# Editing a minibinder against an archaeal helix-turn-helix protein

The starting design was a helical minibinder of 64 residues that lay against a helix-turn-helix type 11 domain-containing protein from Hadesarchaea archaeon. All structures and binding changes described here were computed, not observed.

Target sequence: MSRKNIVFREILYRVFELGESYMTQKSIAETCKVSLDTINKVVRTLNKFCGVEKKPMGFRVINVQKVLTYWACTRDLYKDVCFATYTSNPVKRVESEMPVGTIFTAFSGYARKVGQTSSYTEVYVYGDPLEIERKFPKRETRKPNLIVLERDHHIERMSKDGVAPLAQIYVDLWQVGSQEAEKFLLDLENFLKLRREKTLKEIVRRMREVQR

Starting binder: GAYARRRRRLRAFLRDLGYSPAQQDEVLNDGDLDDLLRDDDDDDEDEDDPFIRELIERFDRRHG

The predicted pose of the binder on its target:
Amino acid sequence: MSRKNIVFREILYRVFELGESYMTQKSIAETCKVSLDTINKVVRTLNKFCGVEKKPMGFRVINVQKVLTYWACTRDLYKDVCFATYTSNPVKRVESEMPVGTIFTAFSGYARKVGQTSSYTEVYVYGDPLEIERKFPKRETRKPNLIVLERDHHIERMSKDGVAPLAQIYVDLWQVGSQEAEKFLLDLENFLKLRREKTLKEIVRRMREVQR
Amino acid sequence: GAYARRRRRLRAFLRDLGYSPAQQDEVLNDGDLDDLLRDDDDDDEDEDDPFIRELIERFDRRHG
């Protein structure tokens, strides 16, 4: 995963998973181990099309969908593929056979994170290609249905219970690009909207409690 | 290549947001954005792999 993609993952993790809209370039640089210059370029670019608003000591995410779509347009999933094969095993069997440390994304990530699924036939994971190849040997095929993506330390920290962050699940589904992925993307977009509405209500409730 | 595909998709995104062609060009010709759209390995894509080609084609169909 390129360092620019790690920056987008961190920004959107803070928005969707922590409920934070205000951030500093310094804190992102420290967390992502990325140069301040790179972070400043990201912020200036996102500001140019009103995804973020610059502040004296940081920036505020003002349009989450614009930030998410920019990353979706510019994330190249195929560059992270480190192993791909075909298996005739049912999807549930494939998922249950994944080694410890495997991180589910795309269809499997959505199913585990949200709990509502349509059927799907492909499994995408961040994992160890050698451990997975021992269980699902490489096969000559034009249509792989088990795809292994290269892990990085940042996604390992940001994942919970072997499931990738919501924003990563979204941009990976966006890049899968199949008709099945389109349906999951629409469902995920609605879930993200409802999640943000709940977060805003809780913030307002807490503010009222503090003022008492 | 990959750079040209990312640029084309981003132009489509700006168009969907209501940007005029001139406004799209202003955004896309910005040096900071150009640096973000480039990757060190953009010129060495393995287009011989049938699965990689399928992923690229899916991506292009979705936002072409």
């Amino acid at each position: 995963m390129s360092r620019k993609n790690i920056v987008f993952r961190e920004i959107l993790y803070r928005v969707f998973e922590l409920g934070e809209s205000y951030m500093t370039q310094k804190s992102i640089a420290e967390t992502c181990k990325v140069s301040l210059d790179t972070i400043n370029k990201v912020v200036r670019t996102l500001n140019k099309f009103c995804g973020v608003e610059k502040k004296p000591m940081g920036f505020r995410v003002i349009n989450v969908q614009k930030v998410l779509t920019y990353w979706a347009c510019t994330r190249d999933l195929y560059k992270d593929v480190c192993f791909a094969t075909y298996t005739s095993n049912p999807v549930k069997r494939v998922e249950s056979e994944m080694p410890v440390g495997t991180i589910f994304t795309a269809f499997s990530g959505y199913a585990r994170k949200v709990g509502q699924t349509s059927s799907y036939t492909e499994v995408y994971v961040y994992g160890d290609p050698l451990e997975i190849e021992r269980k699902f040997p490489k096969r000559e095929t034009r249509k792989p249905n088990l795809i292994v993506l290269e892990r990085d330390h940042h996604i390992e920290r940001m994942s919970k219970d072997g499931v990738a962050p919501l924003a990563q699940i979204y941009v990976d589904l966006w890049q899968v690009g199949s008709q099945e992925a389109e349906k999951f993307l629409l469902d995920l977009e609605n879930f993200l909207k409802l999640r943000r509405e709940k977060t805003l209500k809780e913030i307002v409730r807490r503010m009222r409690e503090v003022q008492r | 290549g990959a750079y040209a595909r990312r640029r084309r998709r981003l132009r489509a995104f700006l168009r969907d947001l209501g940007y005029s062609p001139a406004q799209q060009d202003e955004v896309l010709n910005d040096g900071d954005l150009d640096d973000l759209l480039r990757d060190d390995d953009d010129d060495d894509e393995d287009e011989d792999d049938p699965f990689i080609r399928e992923l690229i084609e899916r991506f292009d169909r979705r936002h072409g």

The binder's first helix set Leu10 and Phe13 against a patch including target Phe49, Tyr70 and Cys73, while its arginines paired with target Asp76. Acidic residues in and around the third helix met the target's positive charges, and the fourth helix ran past target Tyr78 toward Trp174. Each mutant was compared with the best design so far, the parent sequence.

## Phe59Asn

Phe59Asn, in the fourth helix, was predicted to bind better and was kept. Phenylalanine had rested against target Trp174 and Gln175; asparagine touched target Tyr78 and hydrogen-bonded to the Gln175 backbone. A small amide probably suited this site because it could satisfy an exposed backbone group, as a phenyl ring could not.

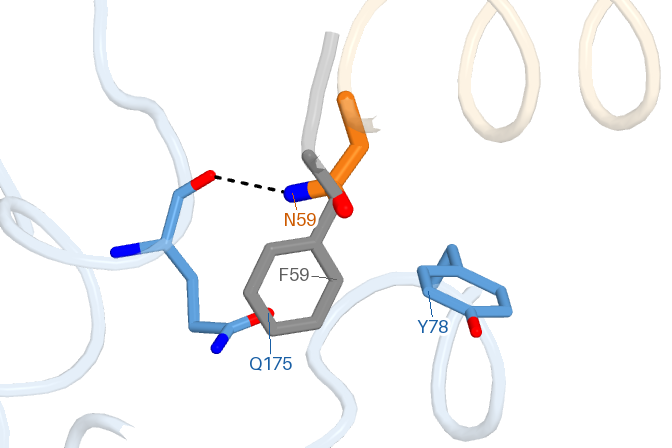
Phe59Asn beside target Tyr78 and Gln175, with the old side chain gray, the new one orange and target residues blue. These views use one predicted model apiece and draw its polar contacts as dashes; only those that persist from model to model count as bonds in the text.

## Pro50Thr

Pro50Thr was expected to hurt badly and was dropped. The proline made no steady target contact, yet the mutant could not be placed reliably. Its rigid ring may have shaped the beginning of the fourth helix.

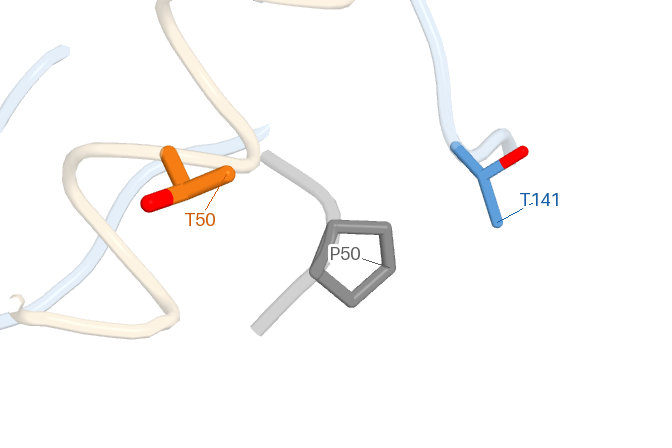
Pro50Thr laid onto the parent's pose near target Thr141.

## Asp46Tyr/His63Arg

Asp46Tyr/His63Arg was superior by the score and became the parent sequence. Loop position 46 had no lasting contact before or after. In the fourth helix, Arg63 kept histidine's hydrogen bond to the backbone of target Trp174 and added a salt bridge to target Glu182. That charge pair was a plausible cause, though neither edit was tested alone.

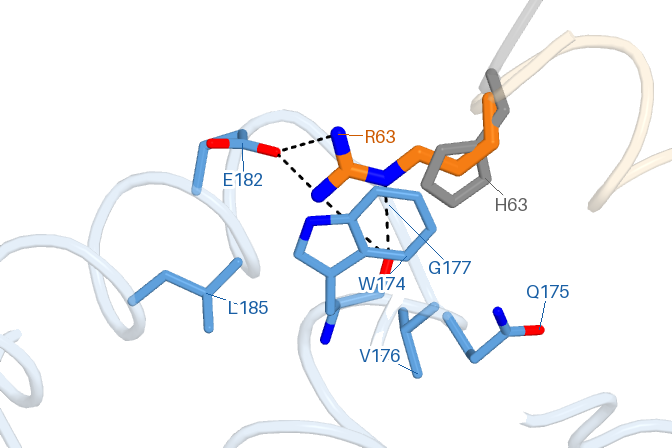
His63Arg near target Trp174, Gly177 and Glu182.

## Arg6Phe

Arg6Phe, in the first helix, was predicted to be very harmful. The ring still lay against target Thr74 and Asp76 but could not replace the salt bridge to Asp76. Packing alone apparently served that acidic spot poorly, and arginine stayed.

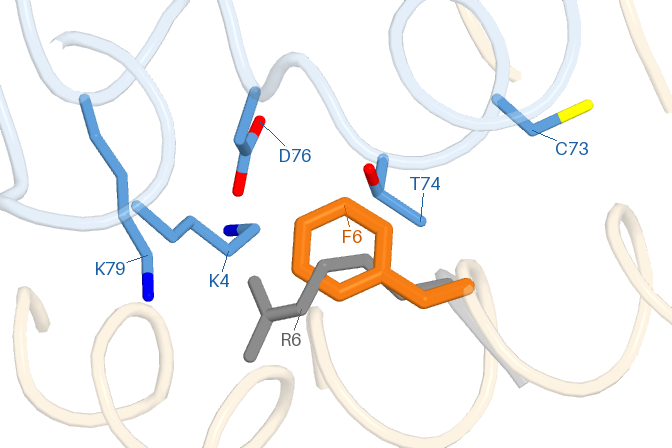
Arg6Phe beside target Thr74, Asp76 and Lys79.

## Ile56Leu/Arg58Gly

The fourth-helix mutant Ile56Leu/Arg58Gly was far inferior by the score and had no dependable pose. Ile56 had touched target Tyr78, while Arg58 had bonded to target Glu122, Tyr124 and the Pro144 backbone. Glycine removed that side chain and may have loosened the helix, although leucine could have shared the blame.

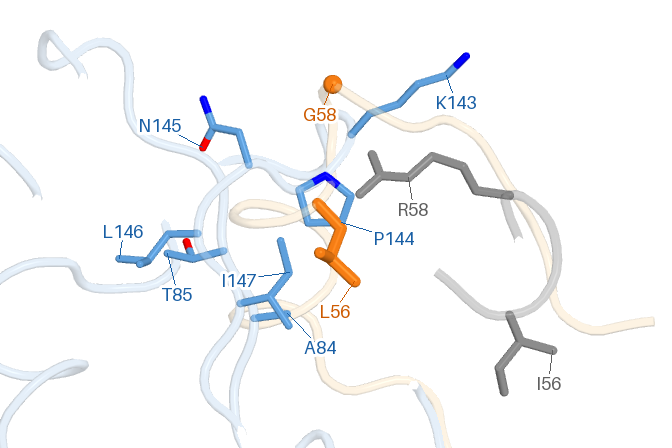
Ile56Leu/Arg58Gly laid onto the parent's pose near target Lys143, Pro144 and Ile147.

## Leu55Ala

With Leu55Ala, the design was predicted to bind much worse. This fourth-helix leucine had nestled among target Val81, Pro144 and Ile147, whereas alanine touched only target Tyr78. A methyl group was probably too small to cover that hydrophobic patch.

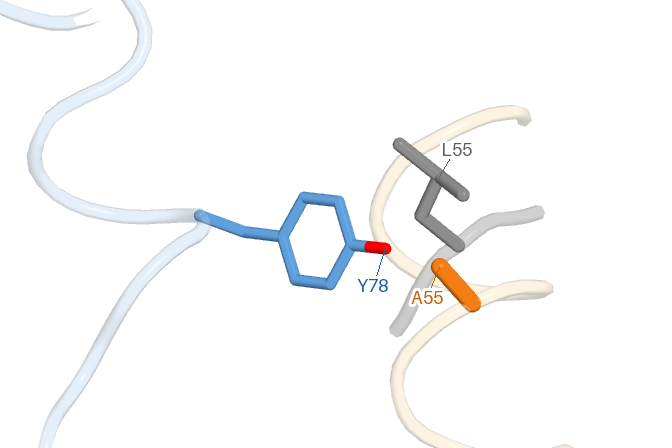
Leu55Ala beside target Tyr78, with the old binder laid onto the new pose.

## Tyr19Met

The loop edit Tyr19Met was expected to help and was carried forward. Both side chains leaned on target Phe49, where flexible methionine may have fitted more easily. The benefit could also have been indirect, since binder Arg9 gained hydrogen bonds to target Tyr78 and Gln175.

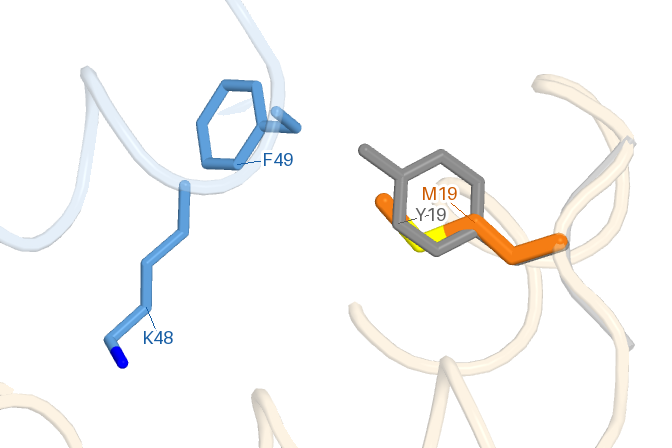
Tyr19Met next to target Lys48 and Phe49.

## Arg6Phe with Met19 in place

On the new parent sequence, Arg6Phe was again predicted to bind far worse. The salt bridge to target Asp76 disappeared, as did binder Arg9's new hydrogen bonds, suggesting that the disturbance spread along the first helix.

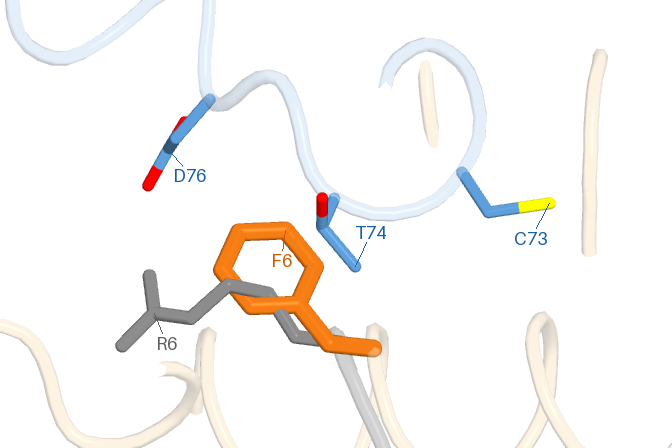
Arg6Phe against target Cys73, Thr74 and Asp76.

## Ala4Glu/Arg6Phe

Ala4Glu/Arg6Phe was expected to hurt greatly. Position 4, also in the first helix, held no steady contact as either residue, and Phe6 again gave up the charge pair with target Asp76. A new salt bridge from binder Asp49 to target Lys138 evidently did not compensate.

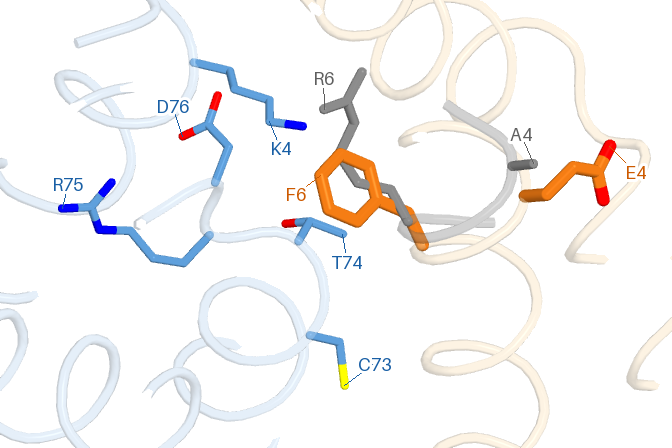
Ala4Glu/Arg6Phe with target Lys4, Thr74 and Asp76.

## Arg6Phe/Asn29Asp

By the score, Arg6Phe/Asn29Asp was far inferior. Loop position 29 did not engage the target in either form. Phe6 spread across target Thr74, Arg75 and Asp76, but broader packing seemed no substitute for the missing charge.

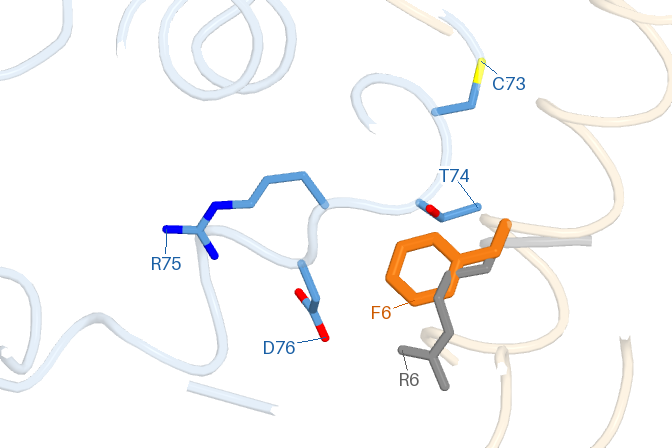
Arg6Phe alongside target Thr74, Arg75 and Asp76.

## Val27Phe

Val27Phe, in the second helix, was predicted to be harmless but no real gain, and was not kept. Valine had touched target Lys48, and the larger ring also reached target Thr45 and Phe49. Binder Leu14 lost its contact with Phe49, however, so one piece of packing may simply have replaced another.

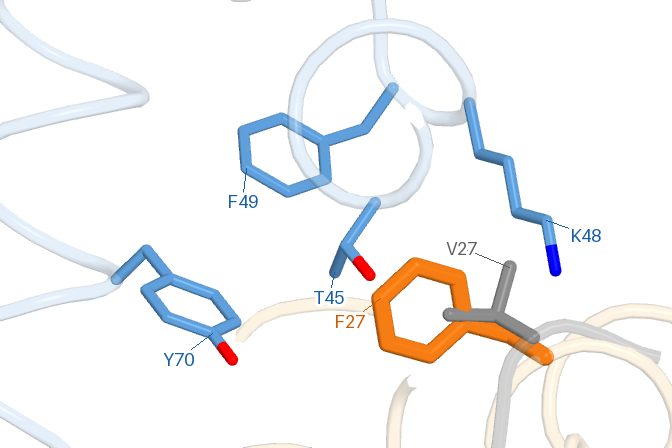
Val27Phe among target Thr45, Lys48 and Phe49.

## Arg6Phe/Glu54Asp

Arg6Phe/Glu54Asp was predicted to be severely harmful, and no trustworthy pose emerged. In the fourth helix, Glu54 had only grazed target Lys143. Losing binder Arg6 had been costly by itself, so the effect of the shorter acid remained unknown.

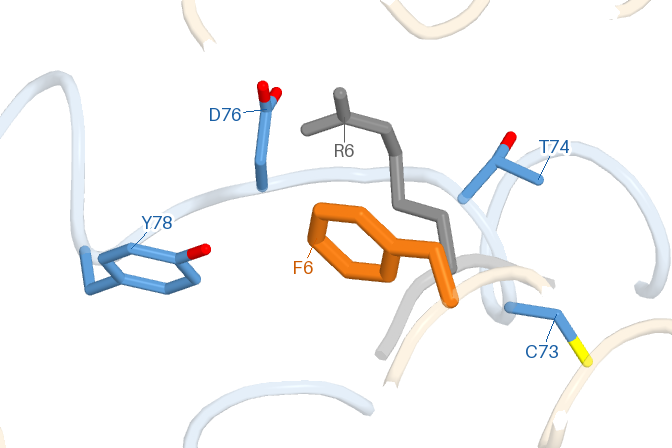
Arg6Phe near target Thr74, Asp76 and Tyr78.

## Asn59Phe/Arg63Leu

The mutant Asn59Phe/Arg63Leu was predicted to bind much worse. Phe59 lay against target Cys73, Trp174 and Gln175 without asparagine's hydrogen bonds to the backbone. Leu63 lost arginine's hold on target Trp174 and Glu182. Together, the edits suggested that this end of the fourth helix needed polar side chains.

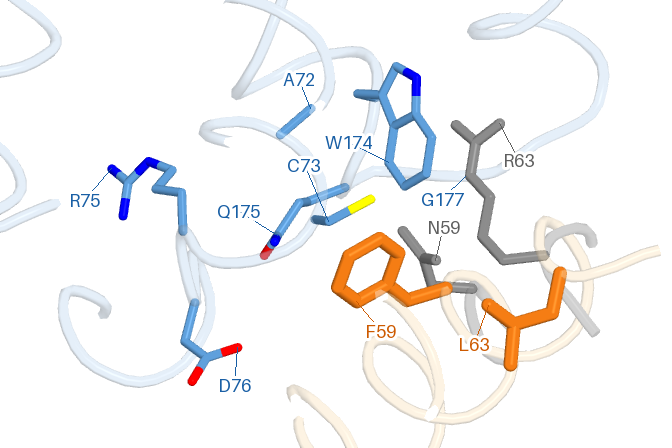
Asn59Phe/Arg63Leu near target Cys73, Trp174 and Gln175.

## Arg6Tyr/Met19Pro

Arg6Tyr/Met19Pro was expected to hurt severely and left the binder's placement uncertain. Tyrosine offered no positive charge for target Asp76, and proline may have distorted the loop beside target Phe49. Either could have been responsible.

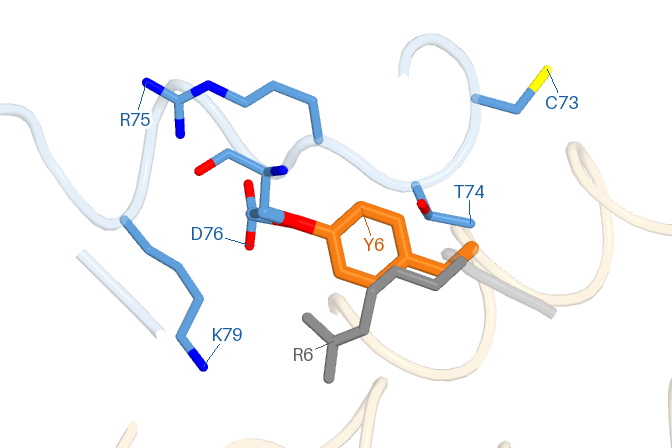
Arg6Tyr near target Thr74, Asp76 and Lys79.

## Val27Phe/Asp41Ala

Val27Phe/Asp41Ala was predicted to be helpful, and both edits were kept. Phe27 again covered target Thr45, Lys48 and Phe49, while loop residue 41 gave up its salt bridge and backbone hydrogen bond to target Lys79. Because Val27Phe alone had made little difference, the gain seemed to require Asp41Ala, by itself or with the ring. Those lost bonds did not explain it, although binder Asn59 gained a hydrogen bond to target Tyr78.

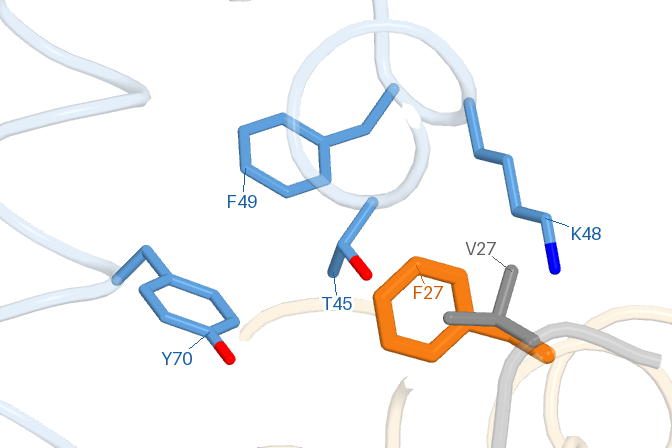
Val27Phe with target Thr45, Lys48, Phe49 and Tyr70.

## Asp30Glu/Ala41Leu

The loop edits Asp30Glu/Ala41Leu were inferior by the score. Glu30 preserved the salt bridge to target Lys48 and added packing there, while Leu41, like alanine, merely brushed target Lys79. Neither local change accounted for the result, but binder Arg5 and Arg9 lost their contacts with target Tyr78.

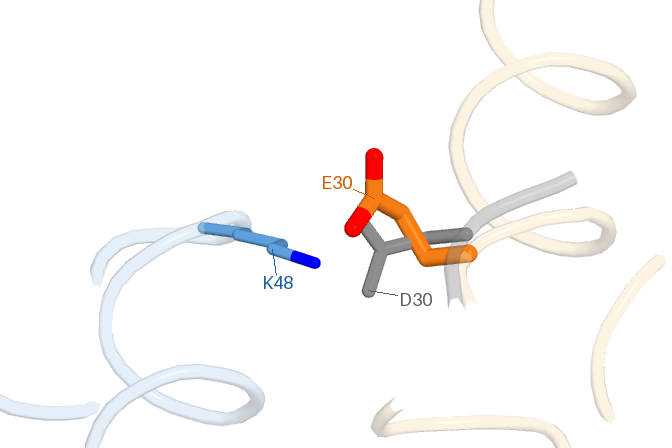
Asp30Glu beside target Lys48.

## Arg58Gln/Arg63His

Arg58Gln/Arg63His was predicted to bind worse, so the parent sequence stood. Gln58 lost arginine's salt bridge to target Glu122 and its contacts from Val176 to Ser178. His63 hydrogen-bonded to the target backbone at Trp174 and Gln175 but lacked the bridge to Glu182. The missing charges probably mattered, though their shares could not be separated.

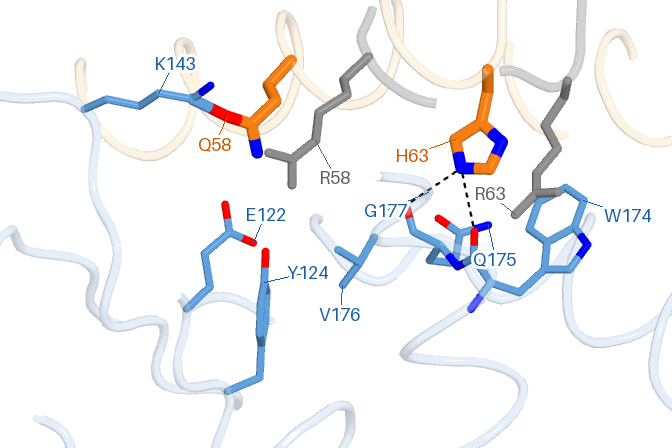
Arg58Gln/Arg63His near target Glu122, Lys143, Trp174 and Gln175.

## The final design and what the target wanted

The best design was the Val27Phe/Asp41Ala mutant, which also carried Tyr19Met, Asp46Tyr, Phe59Asn and His63Arg. It was predicted to bind far better than the start, with a confidently modelled interface.

Final binder: GAYARRRRRLRAFLRDLGMSPAQQDEFLNDGDLDDLLRDDADDDEYEDDPFIRELIERNDRRRG

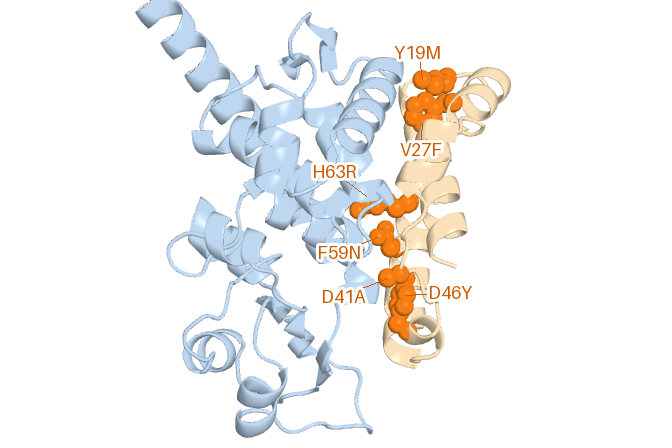
The final complex, with the target pale blue, the binder pale orange and the side chains changed from the start as orange spheres.

The predictions favored hydrophobic packing bordered by well-placed polar groups. Binder Leu10, Phe13, Leu17 and Phe27 covered the surface around target Phe49 and Tyr70, and Phe51 lay against target Pro144 and Ile147. On the binder, leucine was preferred to alanine at 55, and methionine to tyrosine at 19.

Among polar binder residues, the clearest preferences were Arg6 facing target Asp76 and Asn59 bonding to the target backbone near Gln175. Paired edits also supported Arg58 and Arg63, opposite target Glu122 and Glu182. Not every salt bridge earned its place, since binder Asp41 was dispensable. The predictions argued against aromatic rings at binder positions 6 and 59, against stripping arginines from the fourth helix, and against threonine in place of Pro50, even though that proline made no steady contact with the target.